# Editing a minibinder against a Bacteroidota peptide deformylase

The target is peptide deformylase from Bacteroidota, an enzyme that removes the formyl group from the N-terminal methionine of new proteins. The site consists largely of loops, with contributions from strands and helices, and mixes aromatic, aliphatic and charged side chains.

Target sequence: MIKLLIGTLTILCSLNCKAQNFTVAEQALIVSGDTSKLLRLIPLAEPEGKKYLRKISLDITCNDPLLPLLKERMYKAVTDSNHKGVGIAAPQVGINRNLIWVKRYDKPSMPFEFFINPKIIWHSKLLRKGFEGDLSFKENWGDVVRSHSILISYTDISGVQHIEMLEDFTAVIFQHETDHLFGILLTDRIAEQQNKKYTPYQSYRNGELLQEESP

Starting binder, 69 residues with three helices: MKSIDDMTLEEAVDFFKRAFNEFGDIMEKDEEDKEILKKMKKELKLVEKGKPNIESLKEKIKLLMQFMI

Here is the predicted structure of the unmutated complex.
Amino acid sequence: MIKLLIGTLTILCSLNCKAQNFTVAEQALIVSGDTSKLLRLIPLAEPEGKKYLRKISLDITCNDPLLPLLKERMYKAVTDSNHKGVGIAAPQVGINRNLIWVKRYDKPSMPFEFFINPKIIWHSKLLRKGFEGDLSFKENWGDVVRSHSILISYTDISGVQHIEMLEDFTAVIFQHETDHLFGILLTDRIAEQQNKKYTPYQSYRNGELLQEESP
Amino acid sequence: MKSIDDMTLEEAVDFFKRAFNEFGDIMEKDEEDKEILKKMKKELKLVEKGKPNIESLKEKIKLLMQFMI
Repeated sequence: MIKLLIGTLTILCSLNCKAQNFTVAEQALIVSGDTSKLLRLIPLAEPEGKKYLRKISLDITCNDPLLPLLKERMYKAVTDSNHKGVGIAAPQVGINRNLIWVKRYDKPSMPFEFFINPKIIWHSKLLRKGFEGDLSFKENWGDVVRSHSILISYTDISGVQHIEMLEDFTAVIFQHETDHLFGILLTDRIAEQQNKKYTPYQSYRNGELLQEESP
Repeated sequence: MKSIDDMTLEEAVDFFKRAFNEFGDIMEKDEEDKEILKKMKKELKLVEKGKPNIESLKEKIKLLMQFMI
């Protein structure tokens, strides 16, 4: 019974991971140019850029043979000295798949980690206000309110599923990057929040803690 | 949204102080950020002495963008 249930769960998990492979067009982009180099960040100002940055992304099979190459080329894009950032989502390089890199400021070595098919399954009512920018919005930024803590699920590059709590700045990065997977931009969040009222809870050096007032 | 190019001197000073206050501790924890942190501390000293420069501030603000996602 238990061994059969474990085997059944493994099979069902594999089927859920096999949403789709990369399309021919996506494959061509992933291998384009010098594969040892970054993929170009798509500026929002380009006419075709809005098409990618506004599109809802889809899950990717975790065993697609080009996933490791895309992972590496996205890493090079976010760690490039000319465009260094703390997170990146695949739509920003023209791939509408649920793939993000997030720098883990909650860990001692602050490593970048790669999240396959990430989801936010719970948001705290405790909020955090801070400055945000975006690699696709050269030299633009704004104040944004995010959940202070989130519960996430994702698959790692080895195909193992995880559930964990993220807090503070790491949670902010994760929320920002997963918004890209839904075609949601920083400007949408700023506009959404202009007429909302927040009660200050406590001020910290790395932001301001808030709570939303009930309607 | 705010653009760096559109900032007045007063806005740039306020933004720089807020951003340094928000990200300063993060920069101290990461060895890769030591040179950036040194530049920010030098700029902060000039601001505190009442000698801010708009172009210098805009340059430093652009460096801080890497922490803003």

At the start, the binder's N-terminus lies against target E139 and W141, its first helix crosses target F131 and F169, and its C-terminal residue sits in a pocket lined by target V86, E132, V172, I173 and H176. Each trial edits the working design, meaning the best design so far. All structures and binding effects here are computed estimates that only experiments could confirm.

## Trial 1: F20L+I69W

The F20L+I69W variant's predicted engagement with the target remains steady. Binder position 20, in helix 1, makes no lasting target contact with either side chain. At the C-terminus, the larger tryptophan gives up target V86, V172 and I173, but meets G133 and hydrogen bonds to E177. These changes may offset each other, although neither edit is tested alone. The working design is unchanged.

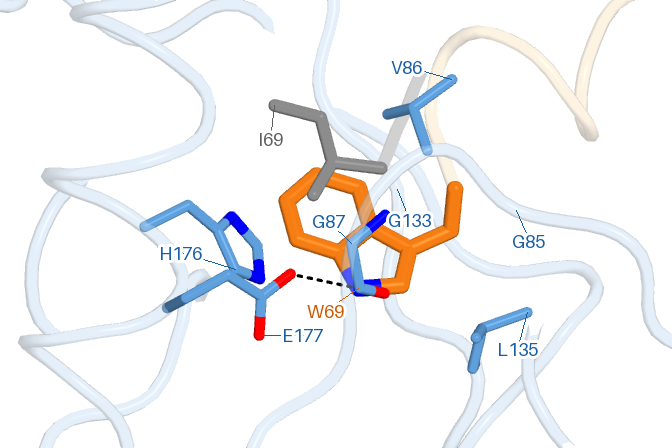
I69W is shown near target V86, G133, H176 and E177, with the old side chain gray, the new one orange and target residues blue. These views use one predicted model apiece and draw its polar contacts as dashes; the text goes by what most predictions agree on, which may be fewer bonds.

## Trial 2: I4D

Under I4D, the binder's computed affinity hardly moves. I4, in the N-terminal loop, rests against target E139 and W141 and shares a backbone hydrogen bond with E139. Aspartate keeps none of this, and the binder shifts, with its M1 leaving target N140, W141 and L186. New contacts may compensate, including a salt bridge from binder E11 to target K138. The edit is not kept.

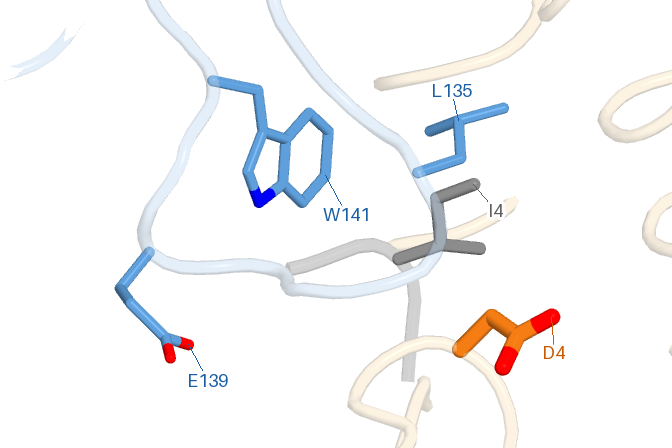
I4D is shown with target L135, E139 and W141.

## Trial 3: I4T

Were the binder to take on I4T, the expected result would be essentially no change in binding. Threonine, branched like isoleucine, still touches target W141, but the backbone hydrogen bonds from binder positions 2 and 4 disappear, as does the salt bridge from binder K62 to target E139. Together with I4D, this suggests that position 4 does not require a hydrophobic side chain. I4 stays.

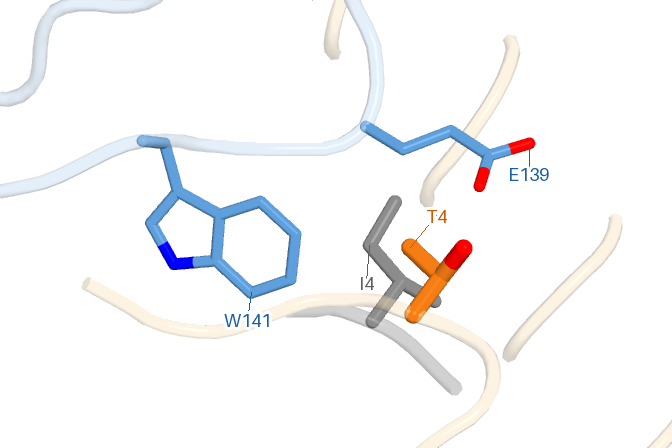
I4T is shown beside target E139 and W141.

## Trial 4: M68R

The M68R variant is predicted to bind the target better. In the binder's C-terminal loop, methionine lies against target F131 and E132, with a backbone hydrogen bond to G133. Arginine instead contacts target H83, G133, D134 and L135, hydrogen bonds to the K84 backbone and pairs backbones with V86. The bond to G133 passes to binder I69. A long hydrogen-bond donor plausibly suits these loops, whose backbone offers polar partners. M68R enters the working design.

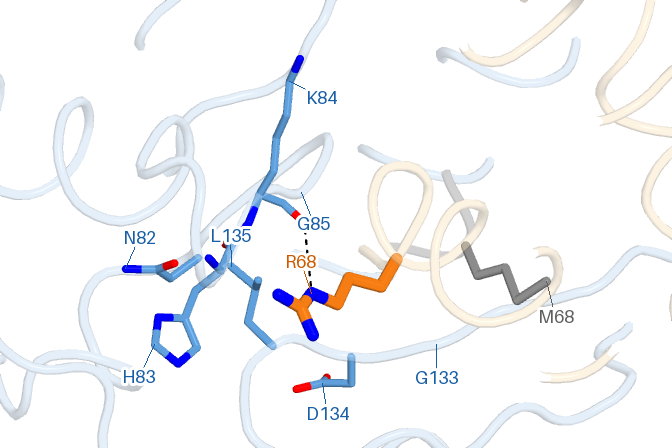
M68R is shown among target H83, K84, G133, D134 and L135.

## Trial 5: I69M

If the binder takes on I69M, its engagement with the target is expected to be enhanced. Methionine retains isoleucine's contacts with target I173 and H176 and its backbone bond to G133, while trading V86, E132 and E177 for F169 and V172. It adds a backbone hydrogen bond with target L135, and binder F67 gains contact with target F169. The flexible, unbranched side chain may let the whole tail settle more comfortably. I69M is carried forward.

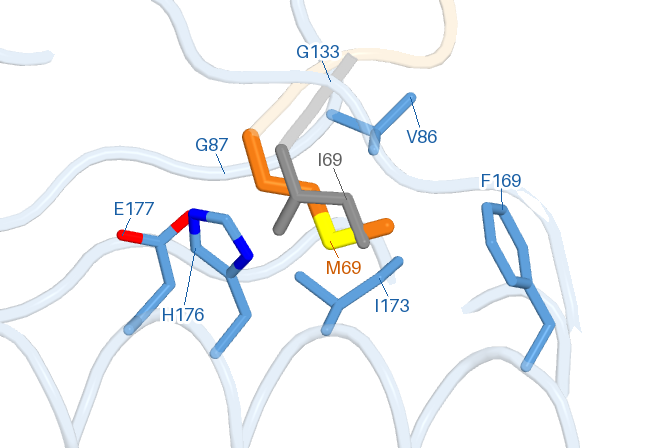
I69M is shown with target G133, F169, I173 and H176.

## Trial 6: A19F+N21H

Engineered into the working design, A19F+N21H loosens modelled binding. Both edits lie in helix 1. Phenylalanine keeps alanine's contact with target F131 and adds W141. Where asparagine only grazes target R205 and N206, histidine leans on R205 and hydrogen bonds to the Y204 backbone. However, binder R68 loses target H83 and its bond to the K84 backbone, so the added bulk may disturb the tail. The two effects cannot be separated, and both edits are dropped.

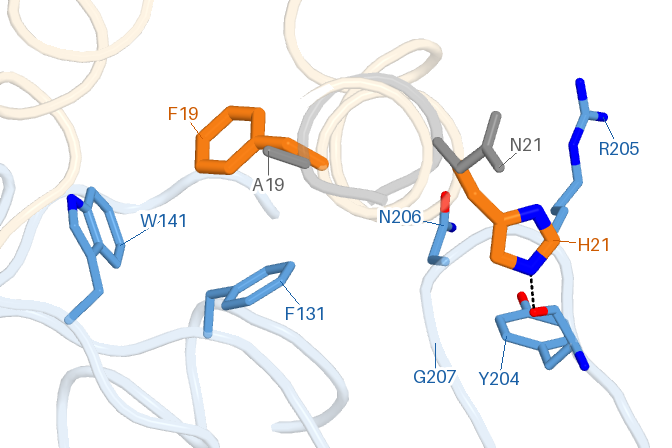
A19F+N21H is shown with target F131, W141, Y204 and R205.

## Trial 7: M69F

The M69F variant's predicted engagement with the target fades. Phenylalanine keeps both backbone hydrogen bonds and methionine's neighbours in the pocket, and also touches target V86 and E132. Elsewhere, binder F67 loses target Y105, and binder R68 loses target H83 and K84. A rigid ring seems to fit only at the expense of the adjoining residues. The working design keeps M69.

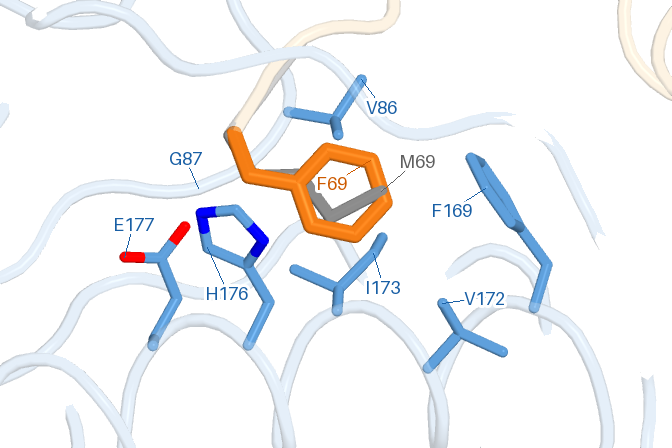
M69F is shown among target V86, F169, V172, I173 and H176.

## Trial 8: K29R+K60V

Under K29R+K60V, the binder's computed affinity moves upward. K29, at the end of helix 1, touches target M110 and lies near the like charge of target R205. Arginine keeps M110, no longer has that close charge pairing, and hydrogen bonds to the backbones of target Y105 and K107. Binder position 60, in helix 3, has no persistent target contact before or after. The contacts make arginine a plausible contributor, but neither edit is isolated. Both join the working design.

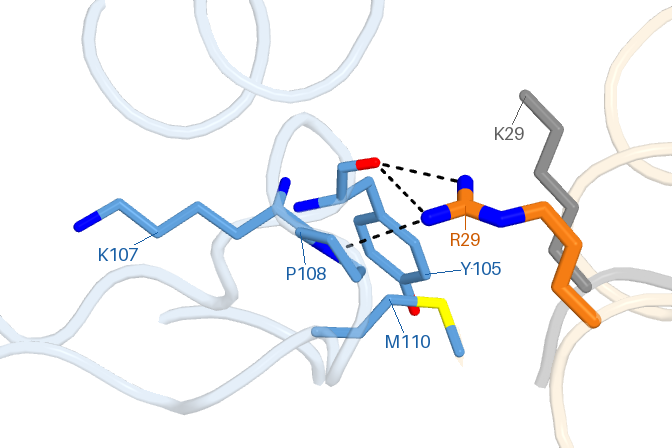
K29R is shown with target Y105, K107, P108 and M110.

## Trial 9: M69K

Were the binder to take on M69K, the predicted result would be weaker binding. Lysine reproduces methionine's contacts, including the backbone bonds with target G133 and L135, so the set of neighbours does not explain the decline. One likely cost is burying a charge beside target F169, V172 and I173. Binder R18 also comes near the like charge of target K129. The edit is dropped.

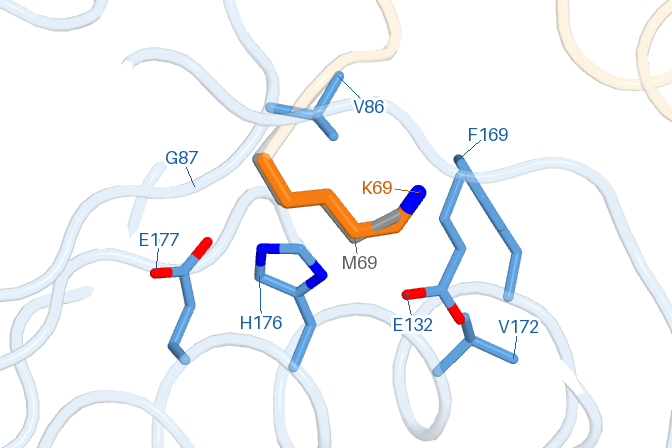
M69K is shown with target E132, F169, V172 and H176.

## Trial 10: G24S

The G24S variant is predicted to bind the target about as well as the working design. Glycine at this helix 1 position has no stable target contact, and serine merely brushes target R205. The position appears too peripheral for a small hydroxyl side chain to matter. G24 stays.

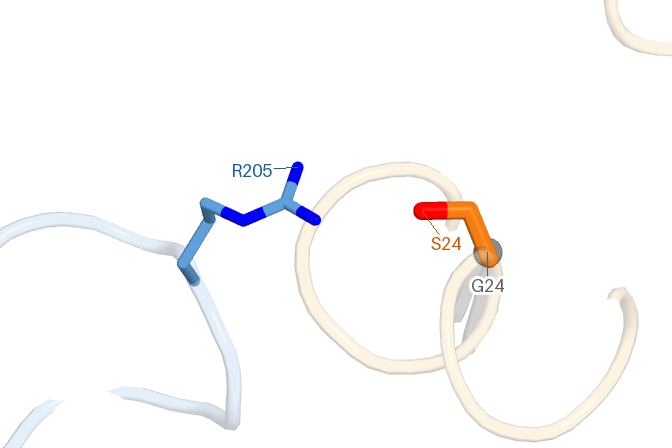
G24S is shown near target R205.

## Trial 11: F67Q

If the binder takes on F67Q, its engagement with the target is expected to be severely impaired. F67, at the end of helix 3, sits against the rings of target Y105 and F169. Glutamine leaves both and touches target K84. Binder R29 also loses its bond to target K107, and binder R68 its contacts with target H83 and K84. The aromatic cluster probably buries nonpolar surface and helps position both arginines. F67 is retained.

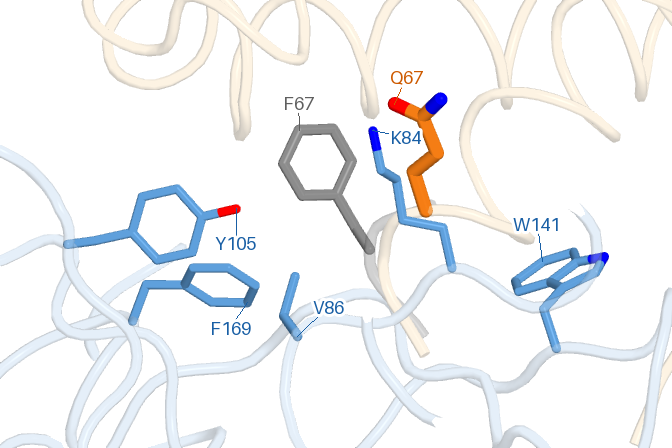
F67Q is shown with target K84, Y105 and F169.

## Trial 12: L9R+L57V

Engineered into the working design, L9R+L57V roughly preserves modelled binding. Binder positions 9, in helix 1, and 57, in helix 3, make no sustained target contact before or after. Binder N21 and E22 lose contacts with target R205 and N206, respectively, at no apparent cost. Neither edit is kept.

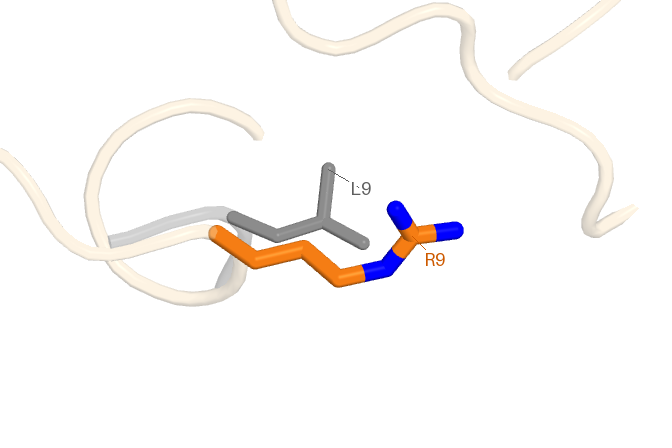
L9R is shown with no target residue close enough to draw.

## Trial 13: E22D

The E22D variant's predicted engagement with the target holds steady. E22, in helix 1, forms a salt bridge with target R128, touches G130 and N206, and hydrogen bonds to the F131 backbone. The shorter aspartate only skims that area, while binder F23 gains target W141. The polar contacts may yield little beyond the cost of displacing water, or the new packing may compensate. E22 stays.

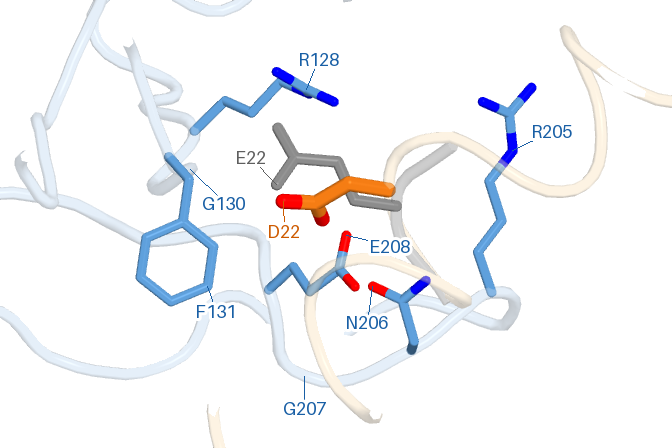
E22D is shown with target R128, G130, F131 and N206.

## Trial 14: L64E

Under L64E, the binder's computed affinity falls sharply. Leucine and glutamate at this helix 3 position both make only glancing contact with target W141, so direct contacts do not explain the drop. Losses appear at both ends of the binder: M1 with target F137, K2 with target W141, and R68 with target H83. A charge here may upset the hydrophobic packing that holds those ends in place. The edit is dropped.

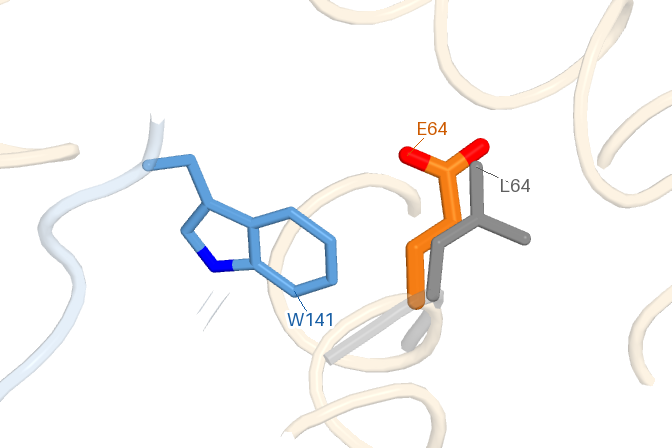
L64E is shown near target W141.

## Trial 15: E22T

Were the binder to take on E22T, the expected result would be little change in binding. Threonine lacks the salt bridge to target R128, but rests against G130 and F131 and keeps the bond to the F131 backbone. Binder F23 gains target F131 and W141, while binder M1 trades target F137, L186 and T187 for E139. As with E22D, the salt bridge looks dispensable. The working design is unchanged.

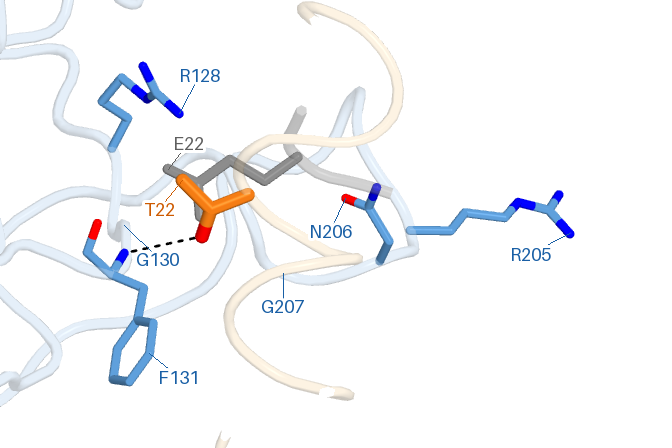
E22T is shown with target R128, G130 and F131.

## The final design

The best design overall carries K29R+K60V+M68R+I69M. It is predicted to bind far better than the start, and its interface is modelled with confidence.

Final sequence: MKSIDDMTLEEAVDFFKRAFNEFGDIMERDEEDKEILKKMKKELKLVEKGKPNIESLKEVIKLLMQFRM

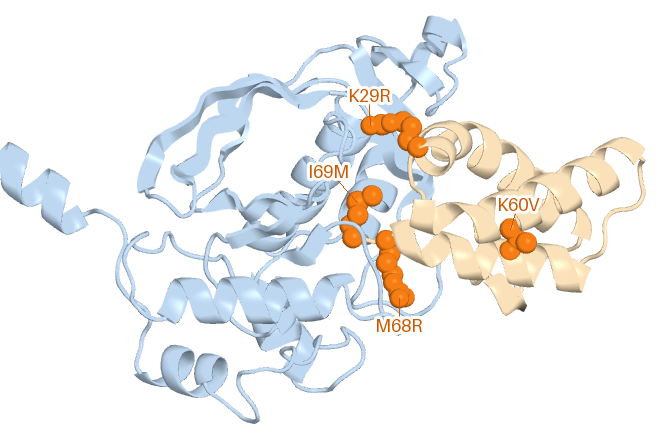
The whole final complex is shown with the target pale blue, the binder pale orange and the side chains that differ from the start as orange spheres.

## What this target wants from a binder

The predictions favor a closely fitted C-terminal segment. Binder position 67 does best with an aromatic ring against target Y105 and F169, and position 68 with arginine reaching the target backbone at K84. Position 69 favors flexible, uncharged methionine in the pocket, with its backbone bonded to target G133 and L135. Arginine at binder position 29, bonding to the target loop at Y105 and K107, is also favored, though tested only alongside K60V.

Binder M1, F15 and I26 supply further hydrophobic contact but are untested, whereas positions 4 and 22 tolerate the replacements tried despite touching the target. The predictions most strongly disfavor polar glutamine at binder position 67 and a negative charge in place of L64. They also argue against lysine or phenylalanine at 69 and the bulkier A19F+N21H pair. Extra local contacts appear to offer no advantage when they cost binder R68 its hold on the target loop.